# Mutating an antibody Fv against a MoaD/ThiS family protein

The target was a MoaD/ThiS family protein from Planctomycetota: MKMQDHVKTVLKNDSQPDLGCGTLVVNLFAGLAEVAGTRQIQLDWKSGTAEVLRIQLGQICPSIVKLLSLSAIAIEHEVVDDTMLVCEGAEVNVFPPVSGG

The starting Fv, numbered sequentially along each chain (H: marks heavy-chain residues, L: light-chain residues, and no prefix the target's): VH: QVQLVQSGAEVKKPGASVKVSCKASGYTFTIYLIHWVRQAPGQGLEWMGWINPNSGNTNFAQIFQGRVTLTRDTSISTAYMDLNRLKSDDTAVYYCARFDFPFDGGGYSITNVWGAGTTVTVSS VL: DIQMTQSPSSLSASVGDRVTITCQASQDIDTYLNWYQQQPGKAPKLLIYDASSLQTGVPSRFSGSGSGTDFTFTISSLQPEDIGTYYCQQLYGPMTFGGGTKLEIK

Predicted complex (target, then binder):
Amino acid sequence: MKMQDHVKTVLKNDSQPDLGCGTLVVNLFAGLAEVAGTRQIQLDWKSGTAEVLRIQLGQICPSIVKLLSLSAIAIEHEVVDDTMLVCEGAEVNVFPPVSGG
Amino acid sequence: QVQLVQSGAEVKKPGASVKVSCKASGYTFTIYLIHWVRQAPGQGLEWMGWINPNSGNTNFAQIFQGRVTLTRDTSISTAYMDLNRLKSDDTAVYYCARFDFPFDGGGYSITNVWGAGTTVTVSS
Amino acid sequence: DIQMTQSPSSLSASVGDRVTITCQASQDIDTYLNWYQQQPGKAPKLLIYDASSLQTGVPSRFSGSGSGTDFTFTISSLQPEDIGTYYCQQLYGPMTFGGGTKLEIK
């Protein structure tokens, strides 16, 4: 999709000319989705570490911050530590801790 | 150290616009939201909205929809608040602020930073 | 759109008194609540975060409690420098503040 032909309701990132409008769709599971009131958060995103992603998610959706701090971030089906680089278009899934049940 | 430095006082006439700047330092500007809060003389704190400096996305209190524009310039780590169609009851101190959230709950201090405020006076 | 109802709107107390201020949220906000002190001509200063956690450098006479919808801020023994206006702030959704409590010394 060309950057200019169709932009979702998400505002365009204006940081660099000629760059496409990068997005990241973050899937929230279990209690995270319940507390957030949604199963997905969409961000304008070029790249950054999983740490930056965690901070941004908490800033945008404050209600999940406490559970998010205990949650695992998975990129392309693998749980990553917070130093891992997350690129635009990656599949991101966020899993809260499981309890015995 | 984290700081938010705001532009100086403004005197405006009704119907004009004002643009207040907020320069961030001591952290990576694009990571945290910048909030705008105003306080009319003798009144309480009123949240206006936020901007995400990473994306430029904004969120506003309903009463400010259509009158407030929030922008930023990431090359100089500066956020801007533009309020148009000024009325006398827009006379207030305008603050920018960054609000942090604790992640681990272990008694860590959080970094809540407020600018010193920008006085905007709207009078004939 | 979470409304914060703060009580009282003003109060007058003597040095050494116990002071109590309350905030009620229009919906459950868990512990996502801060308390600020604002002295005239200054930006608000954070005293309590996460409903009950004392900010670094803030004297232990300040405390907060509560969760859900009902929150209490207490000064155990009022000092002259505690004069000012106190605000609660919810951070669960789009931020809103209580109406403020102006504290005066008798």

All structures and binding changes here are a computational model's predictions, not measurements.

## H:Leu33Ser and L:Tyr92Ser

H:Leu33Ser with L:Tyr92Ser was predicted to destabilize the complex severely. In CDR-H1, serine traded leucine's packing on the target's Gln59 for an extra hydrogen bond. In CDR-L3, L:Ser92 only grazed Ser63, where tyrosine had rested. The Fv shifted, and H:Phe99 lost its backbone bond to Gln59. A new polar contact apparently could not replace the lost bulk.

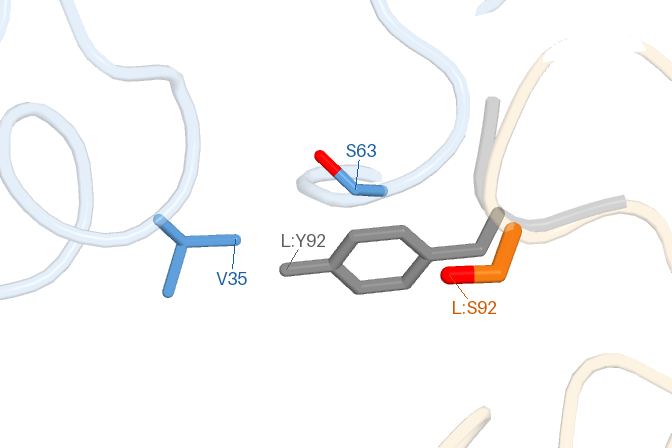
L:Tyr92Ser near Val35 and Ser63, with the old side chain gray, the new one orange and target residues blue. The close-ups each come from a single predicted structure, whose polar contacts are dashed; the discussion ignores those that don't recur across predictions.

## H:Gly56Arg and H:Phe103Asn

The mutant carrying H:Gly56Arg and H:Phe103Asn ranked about level with the start and was set aside. The CDR-H2 arginine brushed Asp14 and Gln16, while the CDR-H3 asparagine gave up phenylalanine's packing on Ile55, Val65 and Ser69. Either that ring mattered less than it appeared to, or the mutations offset each other.

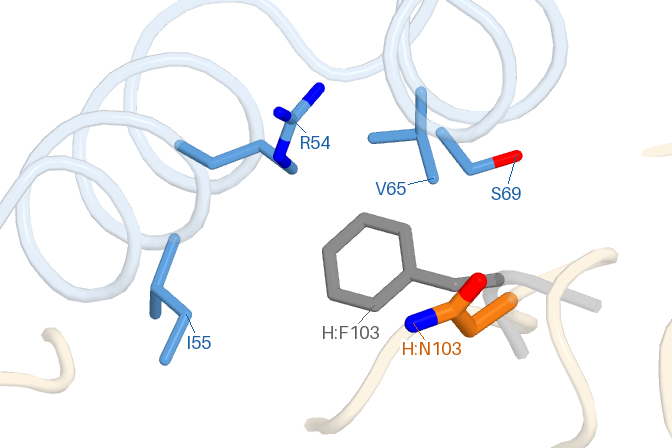
H:Phe103Asn beside Arg54, Ile55, Val65 and Ser69.

## H:Asp100Tyr and H:Phe101Ile

Together, H:Asp100Tyr and H:Phe101Ile in CDR-H3 were predicted to diminish binding. The tyrosine found no stable partner. H:Phe101 had spanned Gln59, Pro62 and Val65, but isoleucine reached only Val65, suggesting that this surface suits a broad ring.

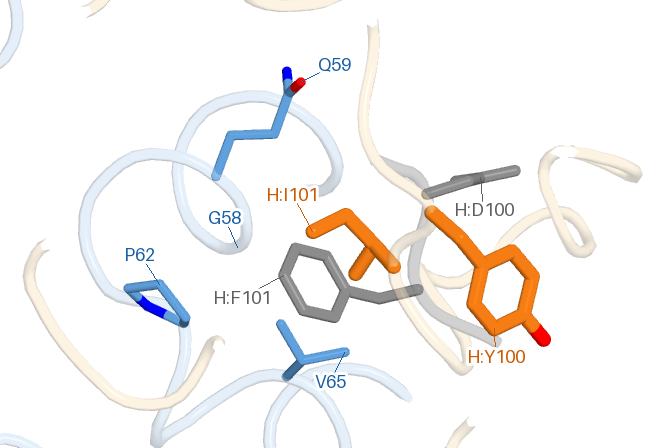
H:Phe101Ile and H:Asp100Tyr with Gly58, Gln59, Pro62 and Val65.

## H:Leu33Phe, H:Ser55Asn and H:Gly107Thr

With H:Leu33Phe, H:Ser55Asn and H:Gly107Thr, the modelled interface improved, and this became the working design. The larger H:Phe33 kept the Gln59 contacts and added hydrophobic packing on Ile60. In CDR-H2, H:Asn55 lay against Asp44 as serine had, but also hydrogen-bonded to its backbone. Position H:107 made no steady contact before or after. Either new interaction could have helped.

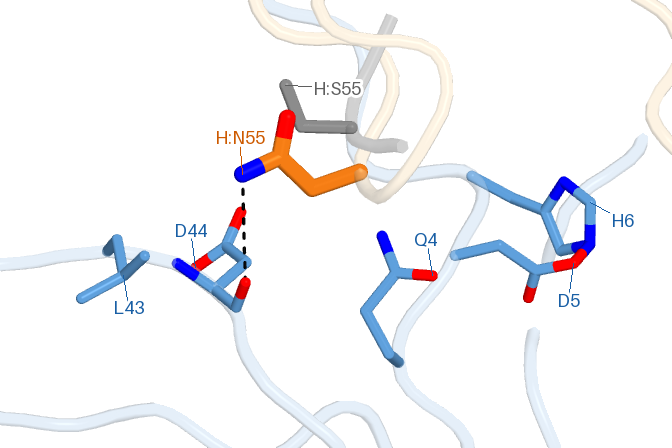
H:Ser55Asn near Gln4, Asp5, His6, Leu43 and Asp44.

## H:Phe33Thr and H:Asp104Thr

H:Phe33Thr plus H:Asp104Thr ranked far worse than the working design. The mutant had no reliable binding pose, so its contacts could not be read. H:Asp104 had only skimmed Ser69 and Leu70, making the lost ring over Gln59 and Ile60 the likelier cause.

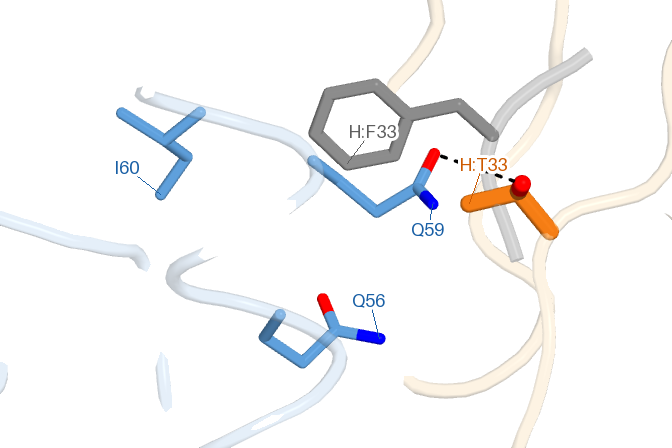
H:Phe33Thr beside Gln56, Gln59 and Ile60.

## H:Ile31Gly, H:Pro102Ser and H:Asp104Glu

The modelled interface deteriorated sharply under H:Ile31Gly, H:Pro102Ser and H:Asp104Glu. Glycine kept the backbone bond to Gln56 but had no side chain to cover Val52 and Ile55. In the shifted pose, H:Ser102 grazed Glu51 rather than Val65, H:Glu104 brought a like charge near Glu51, and H:Phe33 lost its bond to Gln59. These costs seemed to outweigh new bonds from H:Asn54 to the target backbone.

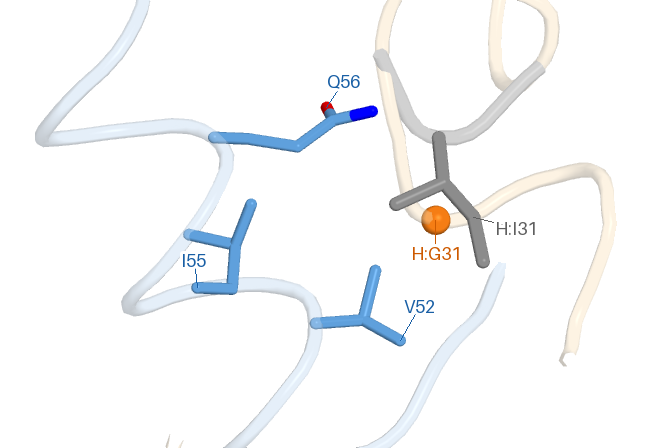
H:Ile31Gly with Val52, Ile55 and Gln56.

## H:Asn55Trp, H:Phe101Ile and L:Asp50Glu

Combining H:Asn55Trp, H:Phe101Ile and L:Asp50Glu was predicted to diminish binding greatly. Tryptophan kept the Asp44 backbone bond and spread onto Cys21, Trp45 and Lys46. However, H:Ile101 lost Gln59, and the longer glutamate in CDR-L2 no longer formed aspartate's salt bridge to Lys66. Conserving a charge did not conserve its geometry.

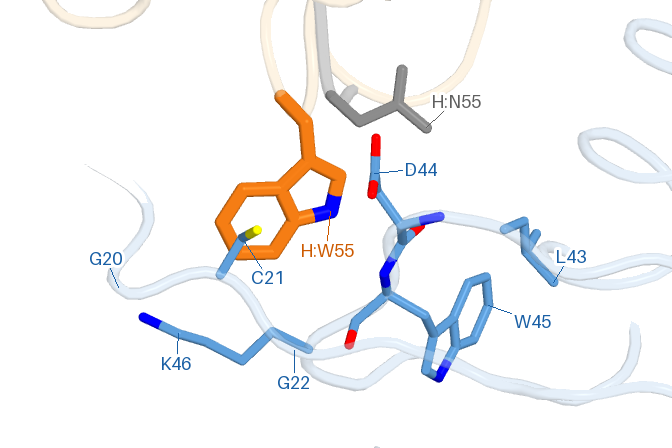
H:Asn55Trp among Gly20, Cys21, Gly22 and Leu43 through Lys46.

## H:Ile31Phe and H:Phe103Leu

H:Ile31Phe paired with H:Phe103Leu ranked worse. H:Phe31 retained Val52 and the Gln56 bond but lost Ile55, while H:Leu103 kept Ser69 and lost Val65. Since the earlier H:Phe103Asn mutant had been neutral, a poor fit at H:31 was the more plausible explanation.

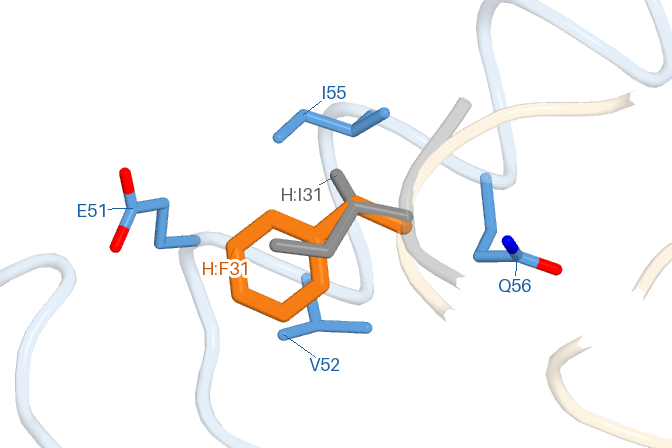
H:Ile31Phe near Glu51, Val52, Ile55 and Gln56.

## H:Gly56Ser and L:Tyr32Phe

H:Gly56Ser and L:Tyr32Phe left predicted binding essentially unchanged and were not kept. The serine stayed clear of the target. Removing the hydroxyl in CDR-L1 erased hydrogen bonds to the backbone of Ser63, Val65 and Lys66, yet the ring still lay against all three. Packing was probably this tyrosine's main contribution.

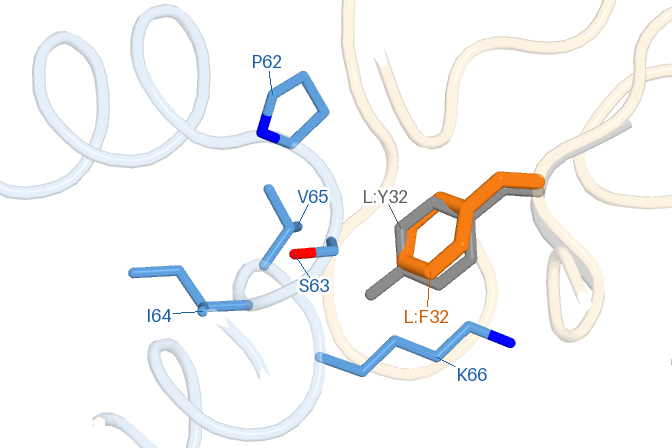
L:Tyr32Phe alongside the target stretch from Pro62 to Lys66.

## H:Thr30Val and L:Leu91Asp

H:Thr30Val with L:Leu91Asp was predicted to destabilize the complex. Valine preserved the backbone bond to Gln56, and position L:91 remained only lightly in touch near Pro62. The shifted pose even added packing elsewhere, so the contacts did not explain the result.

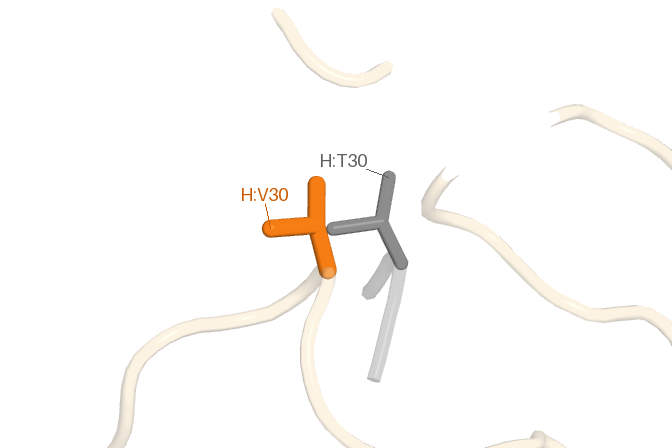
H:Thr30Val, with no target residue close enough to draw.

## H:Ile31Thr, H:Asn52Tyr and H:Asn55Gly

The triple mutant H:Ile31Thr, H:Asn52Tyr and H:Asn55Gly ranked much worse. The model could not place it with confidence. It replaced the hydrophobic side chain on Val52 and Ile55, along with the asparagines bonded to Gln56 and Asp44, and any of these changes could have been responsible.

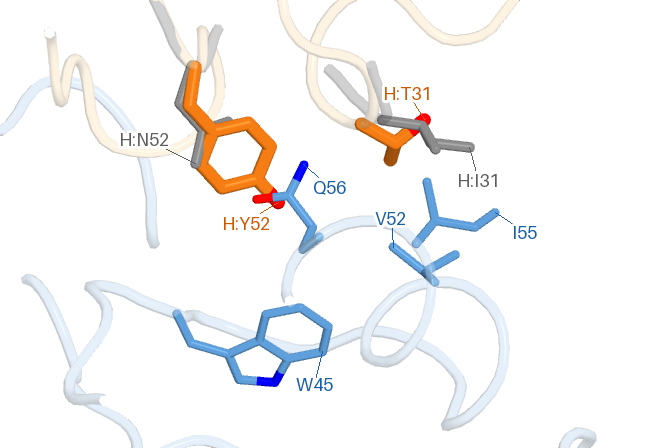
H:Ile31Thr and H:Asn52Tyr, overlaid on the earlier design's pose, with Trp45, Val52, Ile55 and Gln56.

## H:Phe33Asn and L:Tyr32Val

After H:Phe33Asn and L:Tyr32Val, the modelled interface deteriorated badly. Asparagine held Gln59 but lost Ile60, and valine lost the tyrosine's whole grip on Ser63, Val65 and Lys66. As the Fv moved, H:Tyr108 picked up Glu51 and Ile55, but H:Asn55 lost its Asp44 bond. Removing both rings probably cost too much packing.

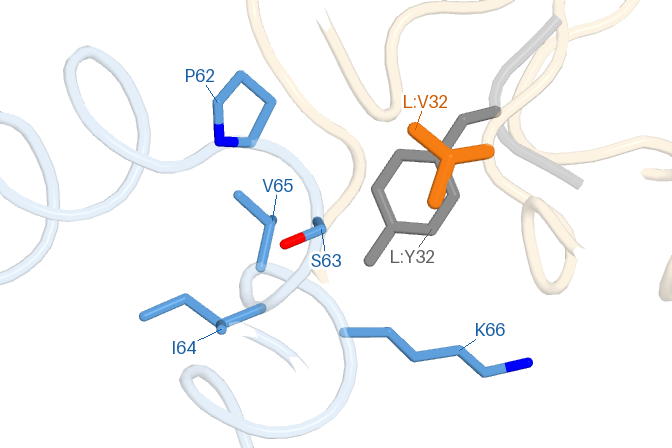
L:Tyr32Val facing Pro62 through Lys66.

## H:Phe99Arg, H:Asp104Tyr and L:Tyr32Lys

H:Phe99Arg, H:Asp104Tyr and L:Tyr32Lys were predicted to destabilize the complex strongly. No trustworthy pose emerged. Both heavy-chain positions had made only glancing contacts, whereas L:Tyr32Lys removed a well-packed ring and may have put a repelling charge beside Lys66.

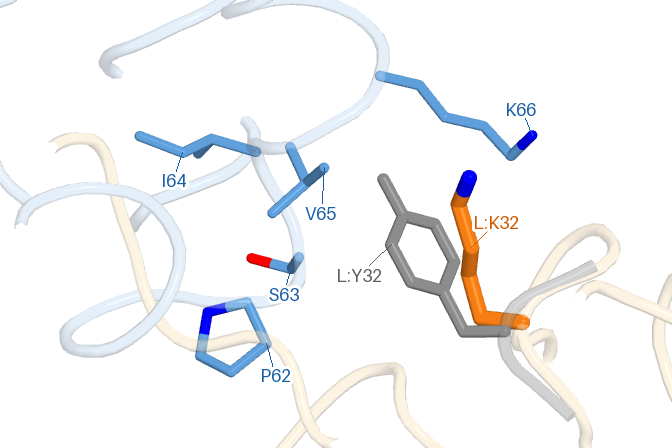
L:Tyr32Lys, overlaid on the earlier design's pose, next to Pro62 through Lys66.

## H:Tyr32Phe, H:Phe33Leu and L:Asp30His

Predicted binding diminished with H:Tyr32Phe, H:Phe33Leu and L:Asp30His. H:Phe32 kept Ile55 and added Gln59, but returning H:33 to leucine gave up Ile60. The histidine lost aspartate's faint contact with Lys66. The result again fitted a preference for phenylalanine at H:33, without isolating it.

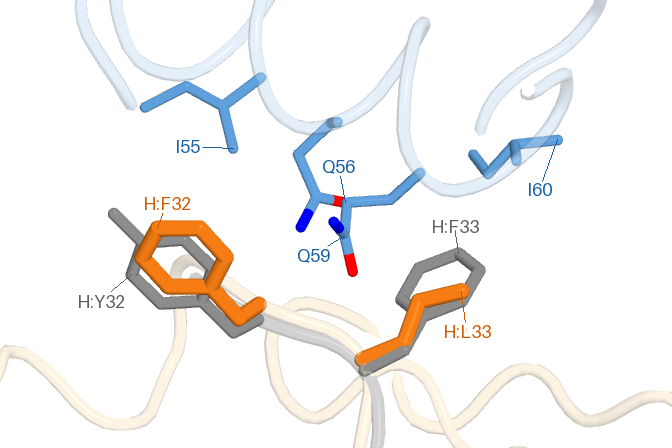
H:Tyr32Phe and H:Phe33Leu with Ile55, Gln56, Gln59 and Ile60.

## H:Asn54Gly and H:Phe99Leu

H:Asn54Gly and H:Phe99Leu were predicted to boost binding, and both entered the working design. H:Asn54 had lightly touched Asp44, Trp45 and Gln56. Glycine instead lay near Leu19 and Gly20, and neighbouring H:Asn55 now packed on Leu19. H:Leu99 dropped a marginal contact with Gln59. A small, flexible glycine may have let CDR-H2 settle against this target loop, although the leucine could also have contributed.

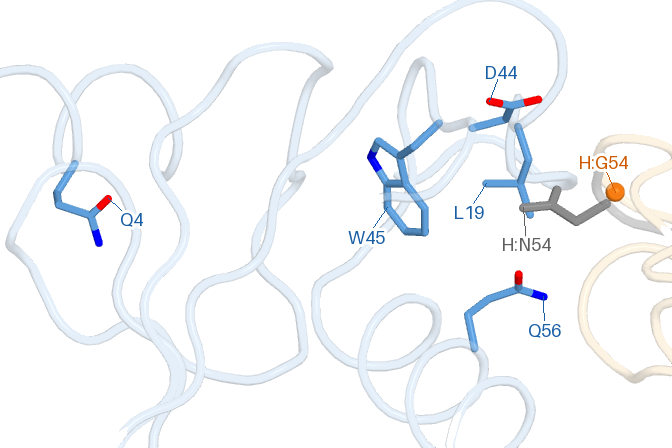
H:Asn54Gly near Gln4, Leu19, Asp44, Trp45 and Gln56.

## H:Thr30Tyr and L:Ser52Thr

Adding H:Thr30Tyr and L:Ser52Thr was predicted to stabilize the complex further, and both were kept. H:Thr30 had only brushed Pro17, Leu19 and Gln56, whereas tyrosine packed against Pro17 and Leu19, nonpolar partners well suited to a ring. Position L:52 made no steady contact in either form, so the tyrosine was the likelier source of the gain.

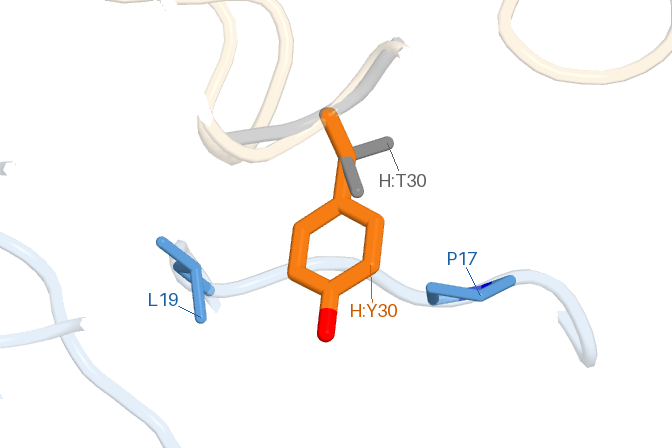
H:Thr30Tyr beside Pro17 and Leu19, with the old binder overlaid on the new pose.

## The final design

That last mutant was the best overall, ranking far better than the start with a confidently predicted interface. It carried H:Thr30Tyr, H:Leu33Phe, H:Asn54Gly, H:Ser55Asn, H:Phe99Leu, H:Gly107Thr and L:Ser52Thr.

Its sequences were: VH: QVQLVQSGAEVKKPGASVKVSCKASGYTFYIYFIHWVRQAPGQGLEWMGWINPGNGNTNFAQIFQGRVTLTRDTSISTAYMDLNRLKSDDTAVYYCARLDFPFDGGTYSITNVWGAGTTVTVSS VL: DIQMTQSPSSLSASVGDRVTITCQASQDIDTYLNWYQQQPGKAPKLLIYDATSLQTGVPSRFSGSGSGTDFTFTISSLQPEDIGTYYCQQLYGPMTFGGGTKLEIK

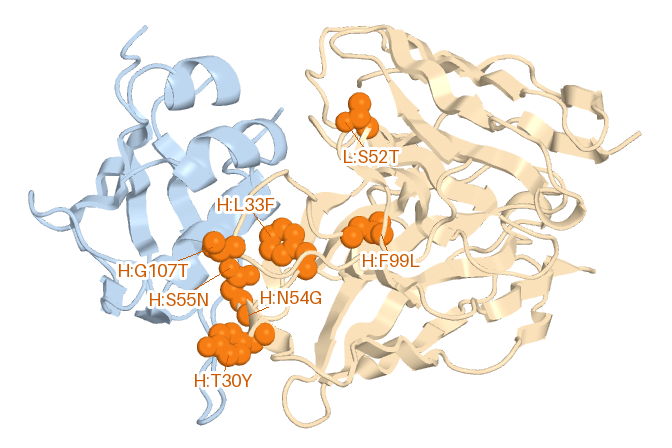
The final complex, with the target pale blue, the binder pale orange and side chains that differ from the start as orange spheres.

## What this target wants from a binder

Every mutant combined mutations, so preferences at single positions remain inferences. On the target's helices, the predictions favored hydrophobic packing: isoleucine at H:31 against Val52 and Ile55, phenylalanine at H:33 over Gln59 and Ile60, and phenylalanine at H:101 on Pro62 and Val65. From the light chain, they favored tyrosine or phenylalanine at L:32 along Ser63 and Lys66, tyrosine at L:92 on Ser63, and aspartate at L:50 for the Lys66 salt bridge.

At the Pro17–Leu19 loop, they favored tyrosine at H:30 and glycine at H:54, whose backbone bonded to Leu19 in the final model. Asparagines at H:52 and H:55 supplied hydrogen bonds to Gln56 and Asp44.

The predictions argued against small or polar replacements at H:31, H:33 and L:32, isoleucine at H:101, a longer acid at L:50, and negative charge near Glu51. Extra bulk looked useful where it added packing while leaving the established contacts in place.